Reading a nanobody interface, one mutant at a time

The starting design is a nanobody modelled against a helical Citrus protein, annotated as containing an argininosuccinate lyase C-terminal domain. All structures and binding effects here come from computation rather than experiment.

Target: MDDSSASYIHLVHHLIEECLVFNMSKEECMEALSKHANIKPVITSTVWKELEKENKEFFEAYARKNAERATVMETRERIEKMLANSTTIRDTK

Starting nanobody: QVQLVESGGGLVQVGGSLRLSCVVSGSVSDRSIIGWYRQAPGKRREMVADIITEDNINYAGSVKGRFTISRDNAKKTSYLQMNNVKPEDTGVYYCRLHGLRGYWGQGTQVTVSS

In silico complex, binder last:
């Protein structure tokens, strides 16, 4: 399938772009591509770092947006745990 | 292999509106990152906006609320709608296809007259 380094890098680049659409962090992208595409995490990390170097403004904004979303997710998890353990809400509904 | 051609620049009065277009020729995916940049005389080129999908848009603070970026993947075109323009919006506007090697258009001049 991929017989050259250039073709392989292009594939990894494309897959990273797919991950960006879903607002995945670098670490999430490394895990997903390893699990679902058999791409070594070090390769994903290397291509990600090159993209950051060439596209600084984009990735700076992307990292800020991801940090904000991570905070919202933690808050949502706490609320979900509270609701799941509340007998008052469950009994009235 | 990949070319970007901006159009729609020109003279616009303060408070007016202008719509820029960037046509990408060559191989480009619906997941590619398209950006708009600008450069005023004597200043460094700065990011204005970028887009992947309608849910993945970023604006520079100086244009947020006034400019709107969009794309039409069927036409391989990105648009920058400039509303309520200010003198500081004067400059050459470039579109860019991001990636491991970025591609730039030749630019289109926008001049805001008072």

Numbering runs sequentially along each chain, with no antibody scheme. In the binder's first loop, CDR1, Arg31 forms a salt bridge with target Glu18. Binder Ile33, Asp50 and Ile52 gather around target Phe58, while CDR2 also meets target Val21. CDR3 hydrogen-bonds to target Glu54 and Asn55 and rests its Leu100 against target His13, Val47, Glu50 and Leu51. Every substitution is in the binder, and each mutant is compared with the parent sequence, the best design so far.

True or false: changing glycine 99 to arginine in CDR3 weakens predicted binding.

Result: True, and greatly. Gly99 hydrogen-bonds through its backbone to target Asn55, but the mutant has no reliable placement. A long, charged side chain probably fits poorly here.

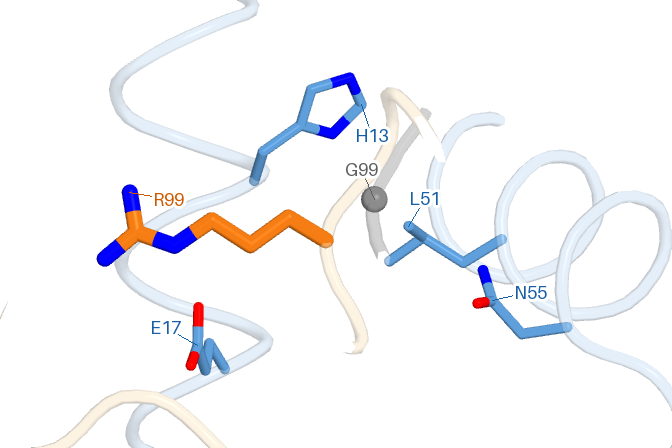
Glycine 99 to arginine near target His13, Glu17, Leu51 and Asn55, with the old side chain gray, the new one orange and target residues blue. The close-ups each come from a single predicted structure, whose polar contacts are dashed; a bond that most other predictions lack is treated as absent in the text.

Claim: the CDR2 mutant with aspartate 50 to serine and asparagine 56 to tyrosine is a better predicted binder. Agree or disagree?

Result: Agree, and it becomes the parent sequence. Ser50 still lies against target Phe58. Tyr56 trades a hydrogen bond to the target's Val21 backbone for contact with its Phe58, Tyr62 and Lys65. Binder Met47 also reaches Phe58, and the binder's Ile57 backbone bonds to Lys65. This mutant alone cannot assign the credit.

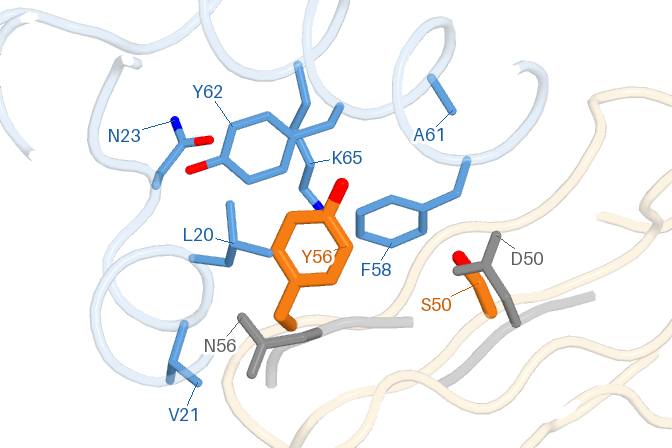
Aspartate 50 to serine and asparagine 56 to tyrosine, with target Val21, Phe58, Tyr62 and Lys65.

Estimate whether serine 50 to aspartate plus asparagine 58 to phenylalanine, both in CDR2, improves, impairs or maintains binding.

Result: It likely impairs binding severely, and the complex becomes uncertain. A charge returns to the position beside target Phe58, and a bulky ring replaces a residue that only grazes target Ala61 and Lys65. Either could be responsible.

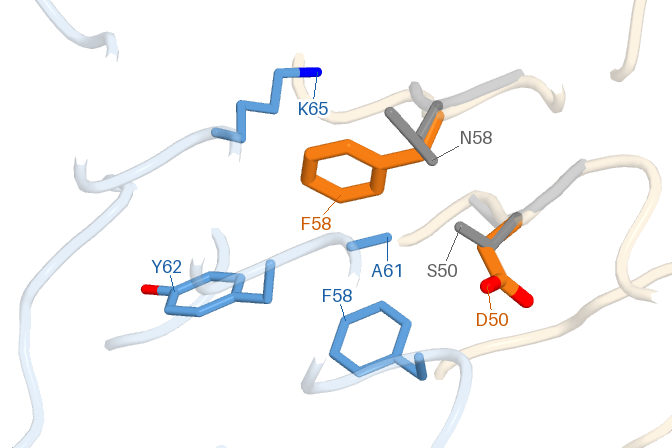
Serine 50 to aspartate and asparagine 58 to phenylalanine, laid onto the earlier pose beside target Phe58, Ala61 and Lys65.

Report the expected outcome of aspartate 55 to proline in CDR2 with arginine 96 to histidine in CDR3.

Result: Binding is likely much impaired, with no dependable model of the complex. Histidine may be too short to keep Arg96's hydrogen bond to the target's Glu54 backbone. Binder Asp55 merely brushes target Val21, but proline could distort its loop.

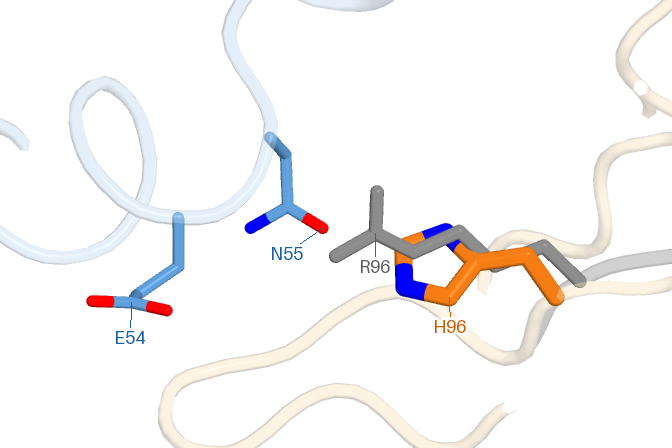
Arginine 96 to histidine, with target Glu54 and Asn55.

Does tyrosine 56 to aspartate, together with glycine 99 to threonine, damage the interface?

Result: Yes, binding likely suffers badly, and the binder's position is unresolved. The ring lying on target Phe58, Tyr62 and Lys65 gives way to a small acid, while the glycine by target Asn55 gains a branched side chain. Their effects cannot be separated here.

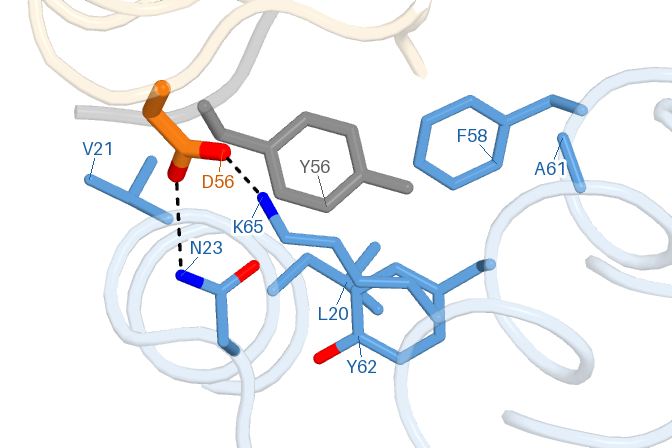
Tyrosine 56 to aspartate, with target Val21, Phe58, Tyr62 and Lys65.

Would changing tyrosine 56 to asparagine hurt the binder's grip?

Result: No, predicted binding improves, and this becomes the parent sequence. Asn56 gives up the ring's contacts but touches target Val21 and regains the hydrogen bond to its backbone. Binder Asn58 settles against target Ala61. A well-placed amide apparently serves better than a broad aromatic surface.

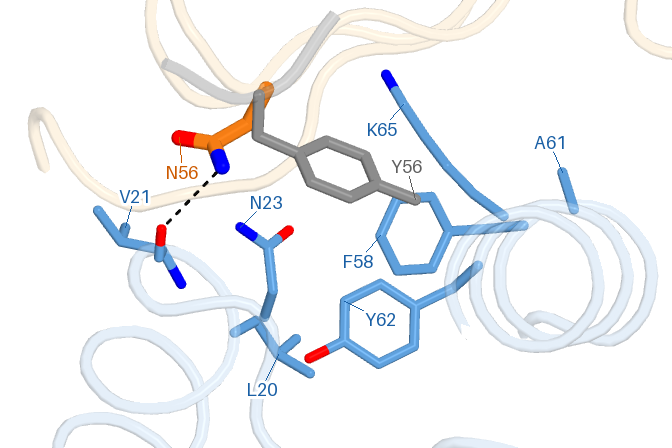
Tyrosine 56 to asparagine, with target Val21, Phe58, Tyr62 and Lys65.

True or false: serine 29 to lysine in CDR1 makes a weaker predicted binder.

Result: True, by a wide margin. Ser29 scarcely reaches target His14 and Glu17, whereas lysine adds a hydrogen bond to the first and a salt bridge to the second. However, binder Arg31 stops packing against target Glu18, and binder Asn56 loses target Val21. The new bonds seem to come at the expense of the existing fit.

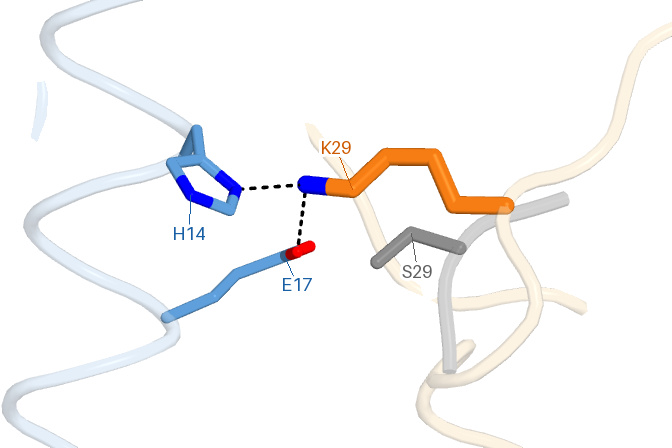
Serine 29 to lysine, with target His14 and Glu17.

Claim: arginine 31 to glycine with asparagine 58 to glycine improves predicted binding. Agree or disagree?

Result: Disagree; it is far worse, and no convincing complex emerges. The substitutions remove the side chains that pair with target Glu18 and rest on target Ala61. Two glycines may also loosen the loops.

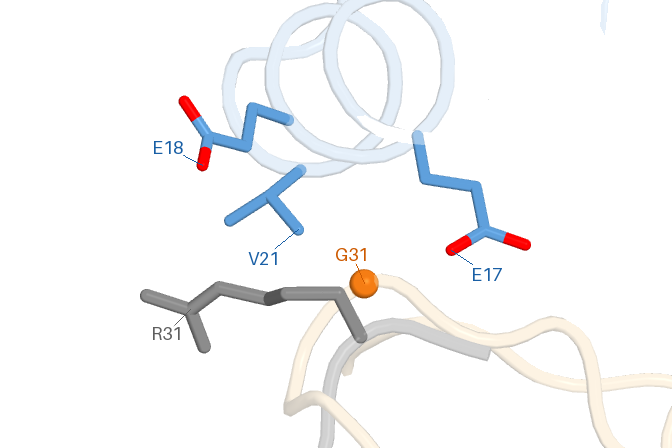
Arginine 31 to glycine, with target Glu17, Glu18 and Val21.

Estimate whether asparagine 58 to aspartate improves, impairs or maintains binding.

Result: It likely maintains binding, and the parent sequence stays. Asparagine rests on target Ala61, while the similarly sized aspartate only skims Ala61 and Lys65. That contact appears to contribute little.

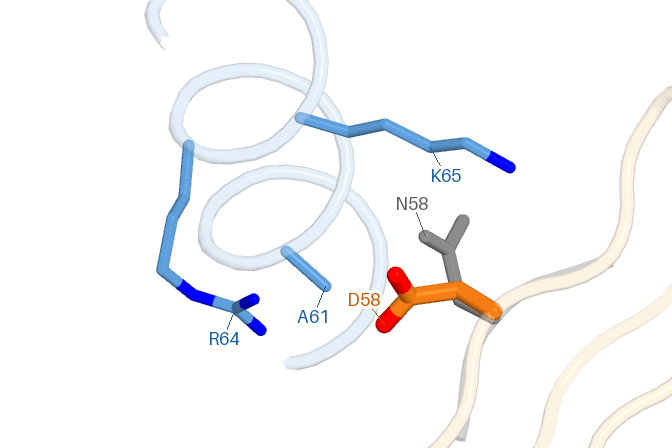
Asparagine 58 to aspartate, with target Ala61, Arg64 and Lys65.

Report the expected outcome of glycine 99 to threonine alone.

Result: Binding is likely impaired. Thr99 keeps the backbone bond to target Asn55 and adds contact with target His13, and binder Arg96 gains a salt bridge to target Glu54. These gains do not explain the decline; perhaps the loop needs glycine's backbone freedom.

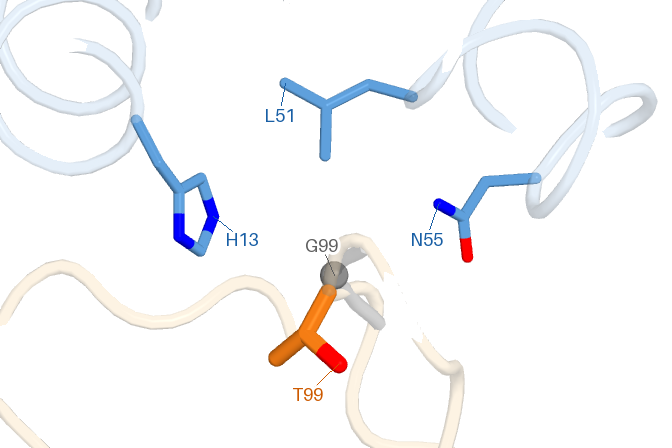
Glycine 99 to threonine, with target His13, Leu51 and Asn55.

Is the interface damaged by serine 29 to tyrosine plus leucine 100 to glutamine?

Result: Yes, predicted binding falls sharply and the pose becomes doubtful. Polar glutamine may suit the patch at target His13, Glu50 and Leu51 less than leucine does. Tyrosine could also crowd target His14 and Glu17, which serine hardly meets.

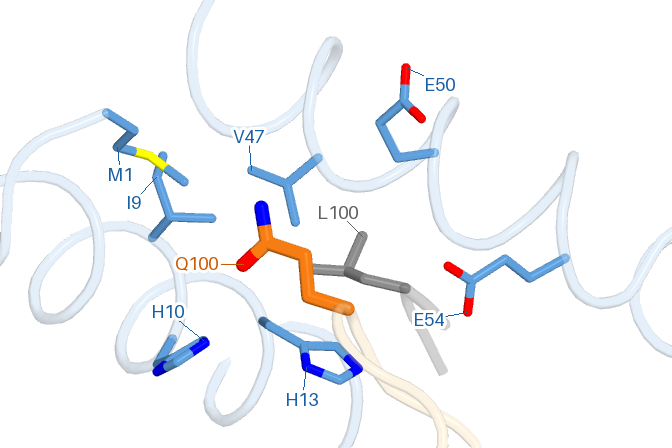
Leucine 100 to glutamine, with target His13, Val47 and Glu50.

Would isoleucine 33 to valine in CDR1, with asparagine 56 to isoleucine, hurt the grip?

Result: Yes, it is expected to weaken greatly, and the binder cannot be placed with confidence. Valine offers target Phe58 less surface, and isoleucine's side chain cannot hydrogen-bond to target Val21. Either loss may matter.

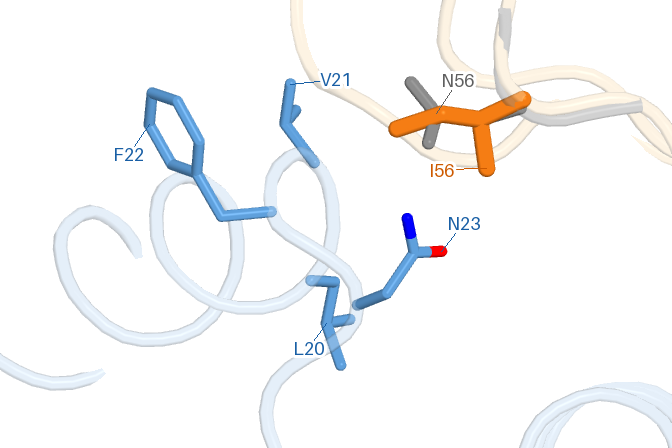
Asparagine 56 to isoleucine, laid onto the earlier pose beside target Leu20, Val21 and Asn23.

True or false: glycine 99 to aspartate weakens predicted binding.

Result: True, markedly. The backbone bond to target Asn55 survives, but binder Ile57 and Asn58 lose their contacts with target Lys65 and Ala61. As with arginine and threonine, a side chain here may disturb the binder's seating, with charged ones costing most.

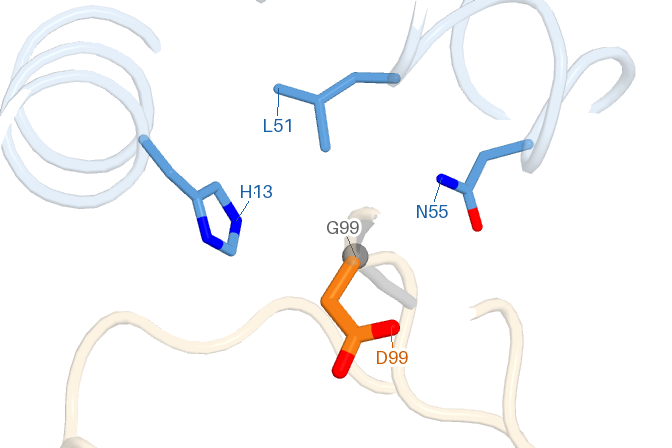
Glycine 99 to aspartate, with target His13, Leu51 and Asn55.

Claim: histidine 98 to leucine with leucine 100 to arginine, both in CDR3, gives a better predicted binder. Agree or disagree?

Result: Disagree; it is much worse. Leu98 keeps contact with target Asn55 and adds Phe58, but Arg100 finds no lasting partner where leucine covered target His13, Glu50 and Leu51. Binder Asn56 also loses target Val21. The vacated patch is a plausible cause, though neither substitution is tested alone.

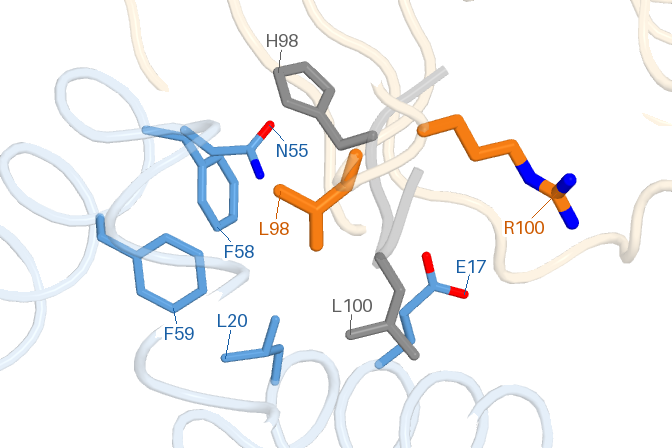
Histidine 98 to leucine and leucine 100 to arginine, with the old binder laid onto the new pose near target Leu20, Asn55 and Phe58.

Estimate whether arginine 31 to asparagine improves, impairs or maintains binding.

Result: It likely impairs binding heavily. Asparagine still touches target Val21 and hydrogen-bonds to target Glu18, but the salt bridge is gone, as is binder Ile57's bond to target Lys65. Arginine's charge and reach appear to matter.

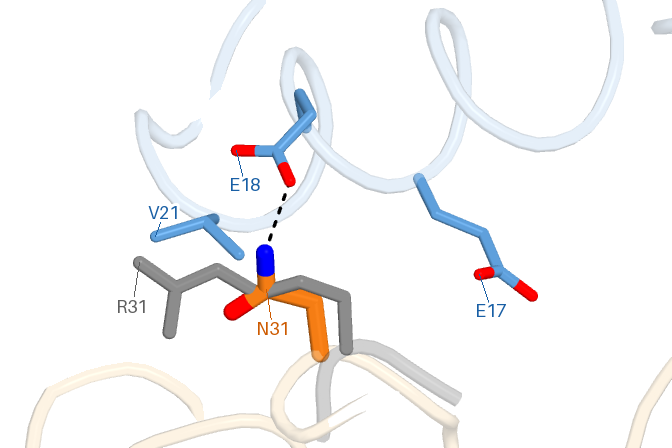
Arginine 31 to asparagine, with target Glu17, Glu18 and Val21.

Report the expected outcome of valine 28 to isoleucine in CDR1 with glycine 99 to threonine.

Result: Binding is likely impaired. Neither residue at binder position 28 keeps contact with the target. Thr99 again touches target His13 and bonds to Asn55, while binder Asn58 leaves target Ala61. The decline resembles that from threonine alone.

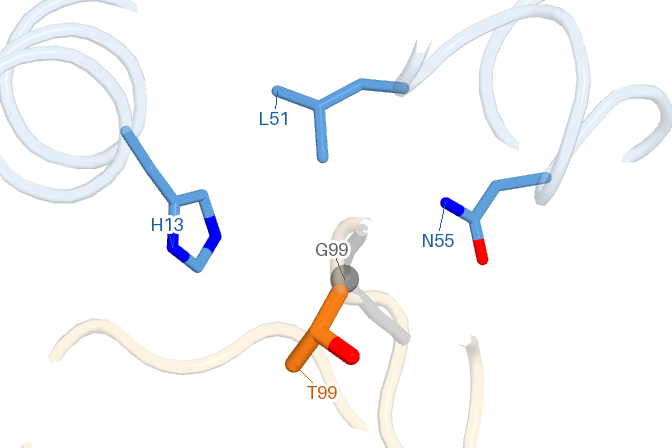
Glycine 99 to threonine, with target His13, Leu51 and Asn55.

The best design overall is the parent sequence with Asn56 restored: QVQLVESGGGLVQVGGSLRLSCVVSGSVSDRSIIGWYRQAPGKRREMVASIITEDNINYAGSVKGRFTISRDNAKKTSYLQMNNVKPEDTGVYYCRLHGLRGYWGQGTQVTVSS

It has a confidently modelled interface and far better predicted binding than the start, yet differs only by aspartate 50 to serine. That isolates the gain, which probably comes from removing a charge beside the ring of target Phe58. The binder's framework residues Tyr37 and Met47 also meet target Glu57 in this model.

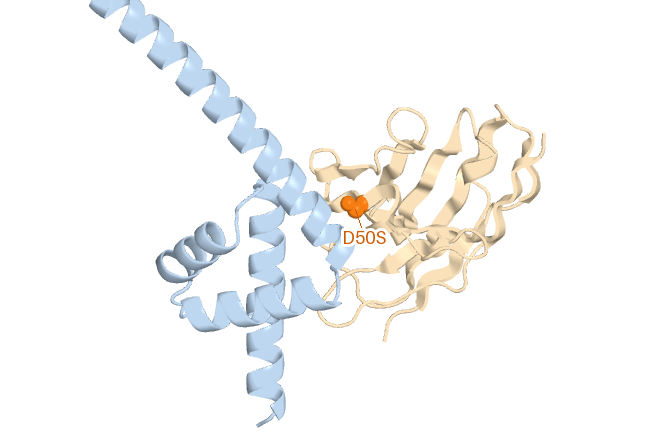
The final complex, with the target pale blue, the binder pale orange and the side chain that differs from the start as orange spheres.

For this target, the predictions favor uncharged binder residues around its Phe58: Ile33, Met47 and a small Ser50. They favor a long, positive Arg31 facing target Glu18, an amide at binder position 56 for the target's Val21 backbone, and Gly99 beside target Asn55. Binder Leu100 on the patch at target Leu51 and Arg96 by target Glu54 also look worth keeping, though each is changed only in double mutants. Binder position 58 accepts asparagine or aspartate. The predictions argue against aspartate at binder position 50, lysine at 29 and every side chain tried at 99, even where a substitution adds contacts.